# Varying an antibody Fv against an Acinetobacter helix-turn-helix protein

The starting design is an antibody Fv modelled against a mostly helical patch of an Acinetobacter helix-turn-helix domain-containing protein.

Target: MKKQLSMMSDFEKQKLLNQFLHAPTEQLFPQESVAVYLQCSTNTLQRLRCVGGGMPYTKIGRTVAYKKQDVLEYQESRTVMNTAQLAS

Starting design: VH: QVQLVQSGAEVKKPGASVKVSCKASGYTFTIYLINWMRQAPGQGLEWMGWINPHNGKTKYADKFQGRVTFTLDTSISTAYMELSRLRSDDTAVYYCARDDVRTDLMEYWGQGTLVTVSS VL: DVVMTQSPLSLPVTLGQPASISCRSSQSLEDKDGEIYLHWYLQKPGQSPQLLIYKVSNRFSGVPDRFSGSGSGTDFTLKISRVEAEDVGVYYCMQITFLTATFGQGTKLEIK

This is the structural model for those sequences.
Amino acid sequence: MKKQLSMMSDFEKQKLLNQFLHAPTEQLFPQESVAVYLQCSTNTLQRLRCVGGGMPYTKIGRTVAYKKQDVLEYQESRTVMNTAQLAS
Amino acid sequence: QVQLVQSGAEVKKPGASVKVSCKASGYTFTIYLINWMRQAPGQGLEWMGWINPHNGKTKYADKFQGRVTFTLDTSISTAYMELSRLRSDDTAVYYCARDDVRTDLMEYWGQGTLVTVSS
Amino acid sequence: DVVMTQSPLSLPVTLGQPASISCRSSQSLEDKDGEIYLHWYLQKPGQSPQLLIYKVSNRFSGVPDRFSGSGSGTDFTLKISRVEAEDVGVYYCMQITFLTATFGQGTKLEIK
């Protein structure tokens, strides 16, 4: 049973981020890891899946998985969400 | 600069159709949704639905299902809203707005198009 | 269907005084990650709506710090600490769930 992102500590989120950053580009990740990397919610990822035109994903039963390479390509092609405004 | 420029005001008779255009510039047209809203004189904003320029997928508010059609011409970065079987209570200013699905944020709006339905 | 209810619908305010606008939803707007997509717009006379506050409490770029938003669950508030003449217009709260937007009825702010 996966822990929801909202219930994770900063330490747990940093661990997910480190795992994502150090993984090979072919590795699959659950939406929580992708959400931490993209600095968005898992509901944002769900909306992107629903409207289409977002990152490719694989559905295994009720579980969604993303390939790291597809996540990196998505980030390069898109404007970062509202969190990019915090860097100013 | 991101811009949404809409077609000019229209006067229509009941029973006719109207097609409002919304031309986008300053961004990649296919990566954001286009939402449509309207505002009757002296009334509040009402959401009509959205279209995804990437794949043509649409969602219509229940109130407009069956009377409204959203279309695209991606070669000129333009979205269209067509409302059929017009009634006098369809008199309103119609707006398009860009929707960033990541934030559900509509920060860029067109200038509005007044559609007047009168006999 | 989520219904958004604003109060008051008409808000005459003396210049320089505070103003407060309430927005209530028919159901909780919190998603499973604790995020709330509740936004505030200002429509000045003769203009298109302009974004003021996004995700409950975040001021949009260029919005003066006299504007603040707060709330959780079903109850949300926009506050203006000192109303200025340029603040005249209609304020809307808006929510999005399931890719469906709903606006409040609007609150018309006027200088009395």

Numbering is sequential along each chain. Binder residues are marked VH or VL; unmarked residues belong to the target. VH surrounds Val51 and reaches Arg78, VL lies along Ser41 to Thr44, and both meet at Arg47.

All structures and binding outcomes are computed predictions, not measurements. Each variant is built on and compared with the incumbent, the best design so far.

## 1. VH Trp50→Ile + VH Val101→Trp + VL Tyr37→Gln

VH Trp50 touches Val51, VH Val101 contacts Arg47, Leu48 and Val51, and VL Tyr37 hydrogen-bonds to Ser41 and Thr44. Here the changes sharply lower predicted binding. No reliable pose emerges, and no single change can be blamed.

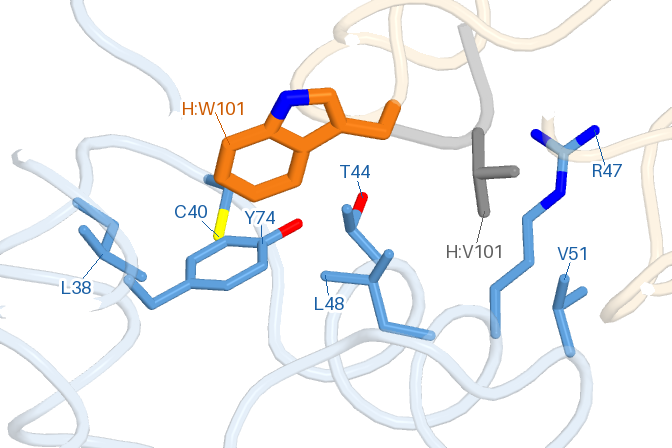
VH Val101→Trp near Arg47, Leu48 and Val51, with the old side chain gray, the new orange and target residues blue. Here and below, any dashes link polar atoms that lie close in one sampled model; the text goes by what most predictions agree on, which may be fewer bonds.

## 2. VH Ile31→His

VH Ile31 rests against Arg78 and hydrogen-bonds to it through its own backbone. Given histidine, the model expects improved binding, making this the incumbent. The histidine only grazes Ser77 and Arg78, so the contacts leave the gain unexplained.

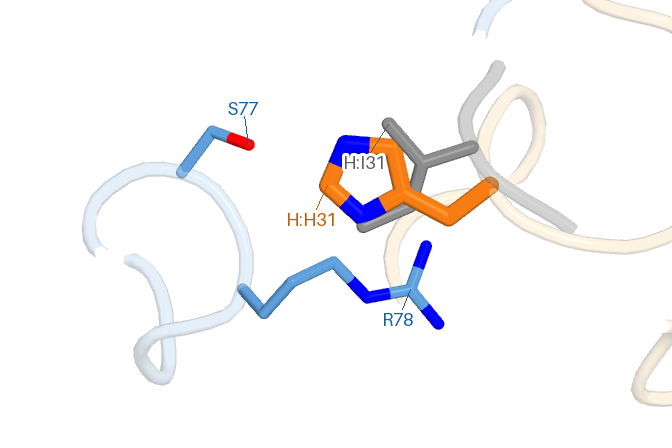
VH Ile31→His beside Ser77 and Arg78.

## 3. VH Asp104→Glu

VH Asp104 forms a salt bridge with Arg47. The predicted effect is favorable, and the change is kept. The bridge persists, while VL Lys32 gains contact with Asn43 and VL Phe98 with Arg47. The longer acid may let neighboring loops settle better.

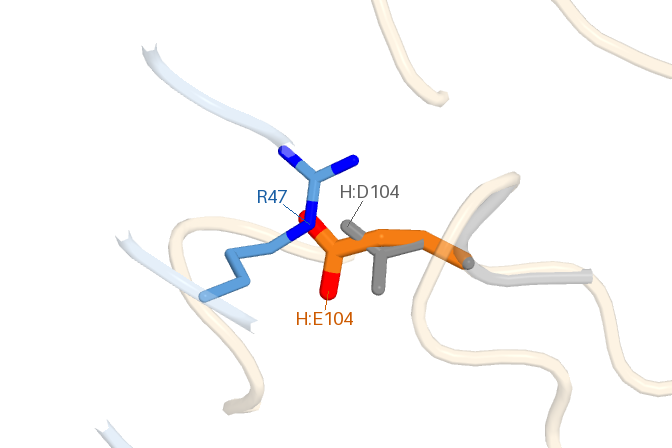
VH Asp104→Glu beside Arg47.

## 4. VL Lys32→His + VL Asp33→Lys + VL Phe98→Tyr

VL Lys32 touches Asn43, VL Asp33 hydrogen-bonds to Ser41 and Asn43, and VL Phe98 meets Gln46, Arg47 and Cys50. With these changes, modelled binding weakens greatly. The pose is uncertain; charge reversal is one possible cause.

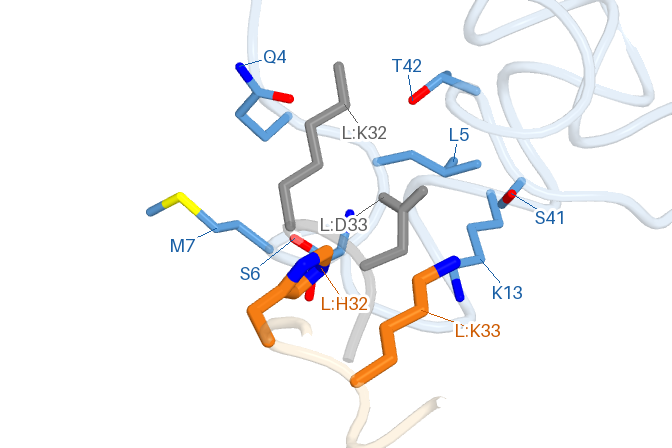
VL Asp33→Lys + VL Lys32→His, overlaid on the earlier pose near Ser6, Ser41 and Thr42.

## 5. VH Tyr27→Leu

VH Tyr27 has no consistent target contact. Leucine here is expected to lower affinity. It makes no lasting contact either, so the effect may be indirect, perhaps through loop shape.

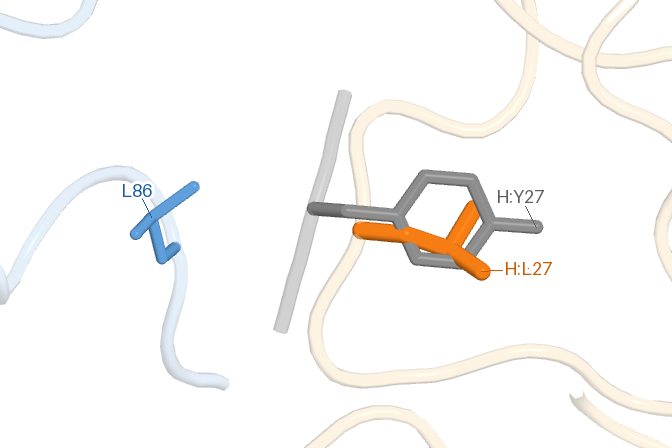
VH Tyr27→Leu with Leu86.

## 6. VH Trp50→Phe + VH Asn55→Gln + VL Phe98→Tyr

VH Trp50 and VH Asn55 hold Val51, while VL Phe98 lies against Gln46, Arg47 and Cys50. Here the changes greatly lower predicted binding. Both VH replacements keep their contacts, but VL Tyr98 disengages and VH Arg102 loses its backbone hydrogen bond to Arg47. Even conservative changes apparently can combine to loosen the fit.

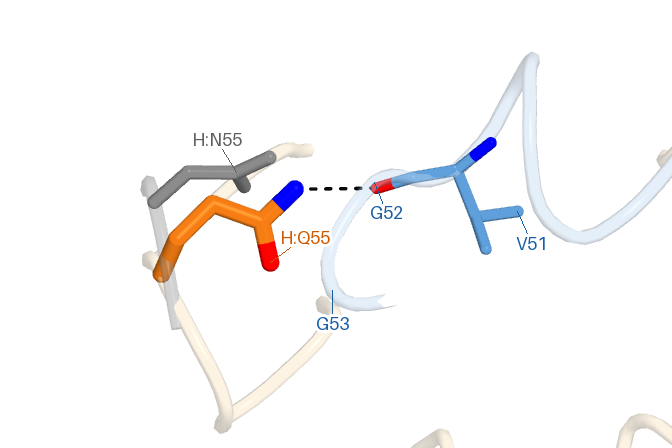
VH Asn55→Gln beside Val51, Gly52 and Gly53.

## 7. VH His31→Asn + VL Tyr37→Ile + VL Phe60→Ala

In the incumbent, VH His31 contacts Arg78, VL Tyr37 hydrogen-bonds to Arg47, and VL Phe60 has no regular target partner. Given these changes, the model expects diminished binding. VH Asn31 retains Arg78, but VL Ile37 and VL Phe98 fall away from Arg47, a loss that may outweigh a new hydrogen bond from VL Glu35 to Ser41.

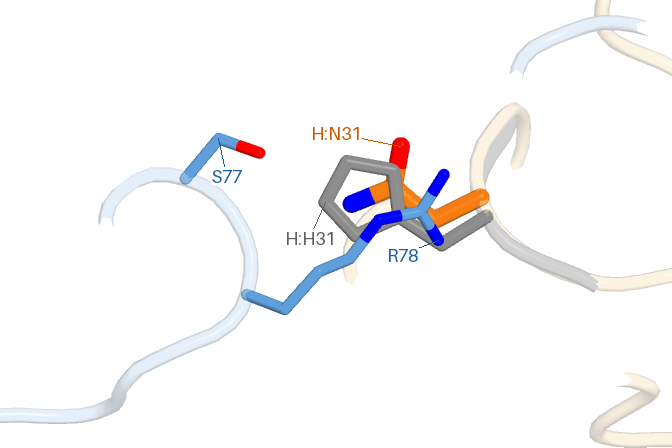
VH His31→Asn beside Ser77 and Arg78.

## 8. VH Tyr27→Leu + VH Thr103→Val + VH Glu104→Lys

VH Tyr27 lacks stable contacts, VH Thr103 brushes Arg47, and VH Glu104 pairs with its charge. The predicted effect is strongly unfavorable, with no dependable pose. Lysine probably repels Arg47, although VH Tyr27→Leu is already costly alone.

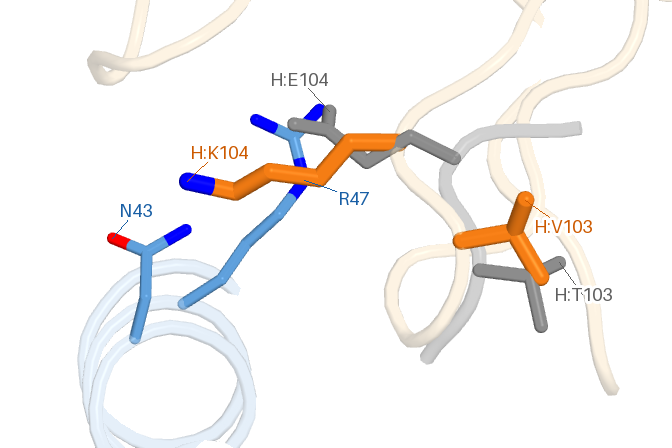
VH Glu104→Lys + VH Thr103→Val near Asn43 and Arg47.

## 9. VL Asp33→Tyr

VL Asp33 hydrogen-bonds to Ser41 and Asn43. With tyrosine, computed binding weakens. It touches Leu5, Ser6, Ser41 and Asn43 and hydrogen-bonds to Thr42, but VL Asp31 and VL Lys32 lose contacts with Asn43. Added bulk seems a poor trade for this polar network.

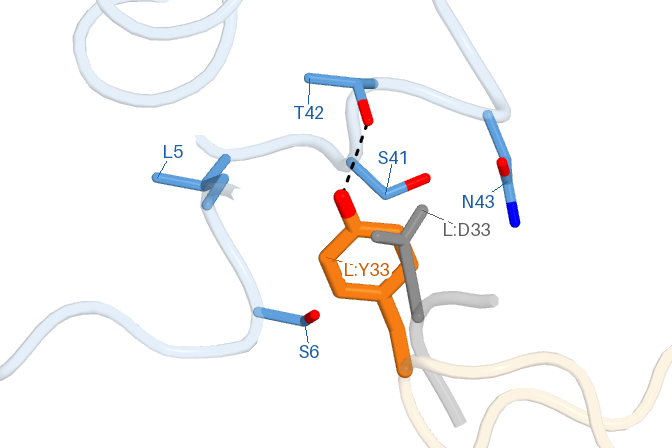
VL Asp33→Tyr among Leu5, Ser6, Ser41, Thr42 and Asn43.

## 10. VL Lys32→Ser

VL Lys32 leans on Asn43. Serine is expected to leave affinity about the same, so the incumbent stays. It hydrogen-bonds to Asn43, plausibly exchanging one modest contact for another.

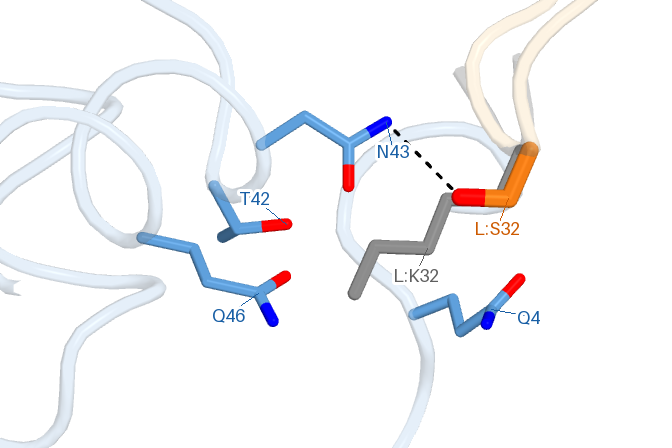
VL Lys32→Ser near Thr42, Asn43 and Gln46.

## 11. VH His31→Glu + VH Lys57→Trp + VL Lys32→Thr

The original residues contact Arg78, the Cys50 backbone and Asn43, respectively. Here the changes steeply lower predicted binding. VL Thr32 hydrogen-bonds to Asn43 and Ser6, but VH Glu31 hardly reaches Arg78. VH Trp57 covers Cys50 to Gly52 without the old hydrogen bond, while VL Phe98 and VL Leu99 lose Cys50, possibly through crowding.

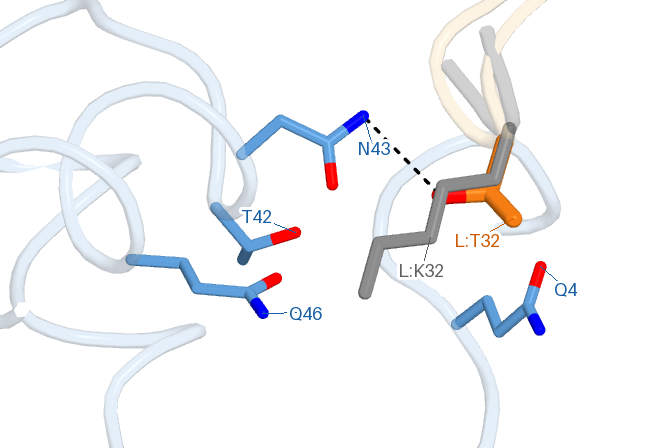
VL Lys32→Thr near Thr42, Asn43 and Gln46.

## 12. VH His54→Lys + VL Gly34→Glu + VL Tyr37→Ala

VH His54 sits against Gly53, VL Gly34 has no persistent contact, and VL Tyr37 hydrogen-bonds to Arg47. Given these changes, the model expects improved binding, and all three carry forward. VH Lys54 keeps Gly53, and VL Ala37 disengages. VL Glu34 forms a salt bridge with Arg47 and hydrogen-bonds to Ser41 and Thr44. It plausibly more than replaces the tyrosine, though no variant isolates it.

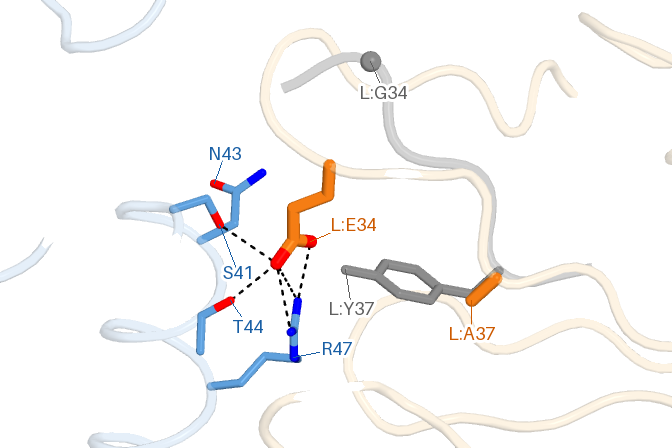
VL Gly34→Glu + VL Tyr37→Ala near Ser41, Thr44 and Arg47, with the old binder overlaid on the new pose.

## 13. VH Asn52→Ile

VH Asn52 hydrogen-bonds to the backbone of Val51 and Gly52. The computed effect is severely unfavorable, and the binder cannot be placed reliably. Isoleucine's side chain cannot make those bonds, which likely anchor this stretch of the target.

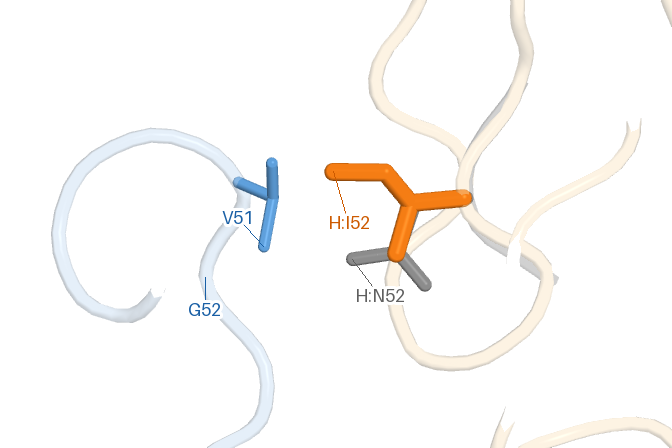
VH Asn52→Ile, overlaid on the earlier pose beside Val51 and Gly52.

## 14. VL Leu99→Met

VL Leu99 nestles against Arg47, Cys50 and Val51. With methionine, predicted binding weakens sharply. Only its Cys50 contact remains, and Arg47 trades its salt bridges with VH Glu104 and VL Glu34 for one with VH Asp99. Leucine's branched shape may help position Arg47.

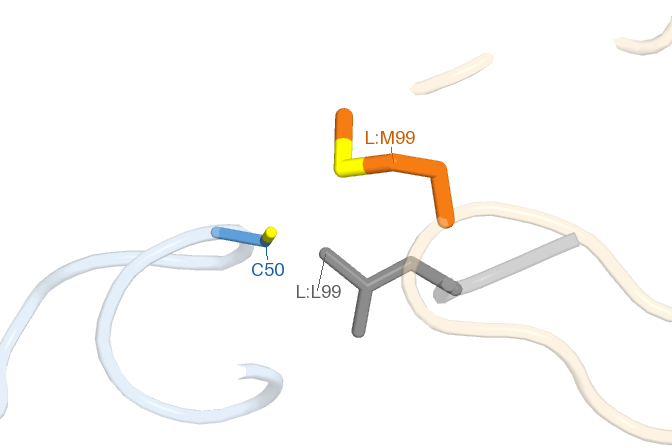
VL Leu99→Met beside Cys50, with the old binder overlaid on the new pose.

## 15. VH Arg102→Leu

VH Arg102 lies across Thr44 and Leu48, close to the like-charged Arg78. Leucine is expected to lower affinity greatly. It merely skims Thr44, Tyr74 and Arg78, and despite new salt bridges elsewhere, Arg47 loses bonds to VH Val101 and VH Glu104. The long side chain's packing probably outweighs any repulsion.

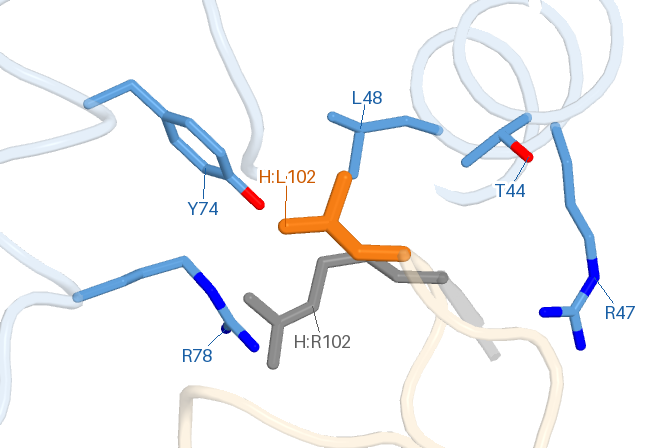
VH Arg102→Leu among Thr44, Arg47, Leu48, Tyr74 and Arg78.

## 16. VH His31→Gln + VH Asn55→Thr + VL Leu99→Phe

VH His31 touches Arg78, VH Asn55 bonds to the Val51 backbone, and VL Leu99 meets Arg47, Cys50 and Val51. Here the changes drastically lower modelled binding. Both VH replacements make only glancing contact, VL Phe99 keeps just Cys50, and Arg47 loses its bridge to VH Glu104. The resemblance to variant 14 suggests that losing the leucine contributes.

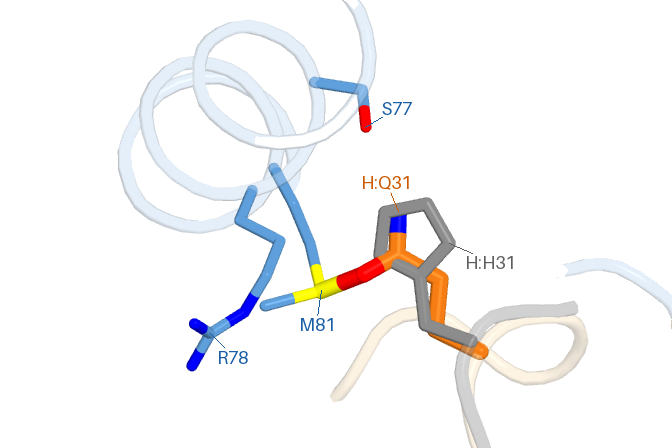
VH His31→Gln near Ser77, Arg78 and Met81.

## What the target wants

Variant 12 ranks highest, with a confidently modelled interface and far better predicted binding than the start. It carries VH Ile31→His + VH His54→Lys + VH Asp104→Glu + VL Gly34→Glu + VL Tyr37→Ala.

Final design: VH: QVQLVQSGAEVKKPGASVKVSCKASGYTFTHYLINWMRQAPGQGLEWMGWINPKNGKTKYADKFQGRVTFTLDTSISTAYMELSRLRSDDTAVYYCARDDVRTELMEYWGQGTLVTVSS VL: DVVMTQSPLSLPVTLGQPASISCRSSQSLEDKDEEIALHWYLQKPGQSPQLLIYKVSNRFSGVPDRFSGSGSGTDFTLKISRVEAEDVGVYYCMQITFLTATFGQGTKLEIK

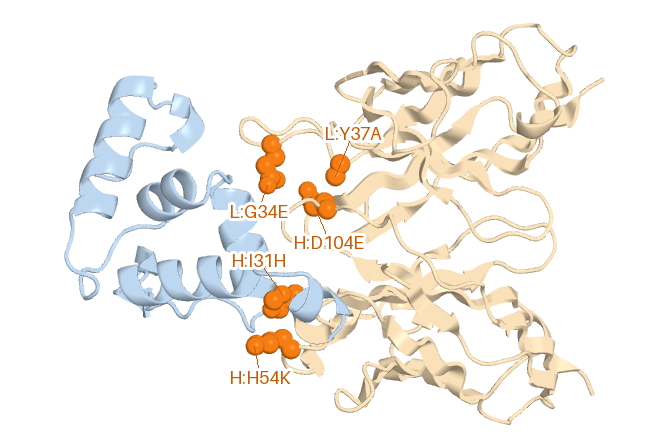
The final complex, with the target pale blue, the binder pale orange and side chains that differ from the start as orange spheres.

The predictions favor a binder organized around Arg47 and Val51. Long acidic side chains at VH 104 and VL 34 pair with Arg47. Branched hydrophobic residues, VH Val101 and VL Leu99, touch both Arg47 and Val51, while VH Leu33 and VH Trp50 cover Val51. The small amides of VH Asn52 and VH Asn55, along with VH Lys57, bond to the backbone from Cys50 to Gly52, and the long VH Arg102 spans Thr44 and Leu48.

At the edges, the model prefers histidine to isoleucine at VH 31 and tolerates serine at VL 32. It disfavors tyrosine at VL 33, leucine at VH 27 or VH 102, isoleucine at VH 52 and methionine at VL 99. More broadly, it argues against giving up backbone hydrogen bonds or disturbing the acids and packing that hold Arg47.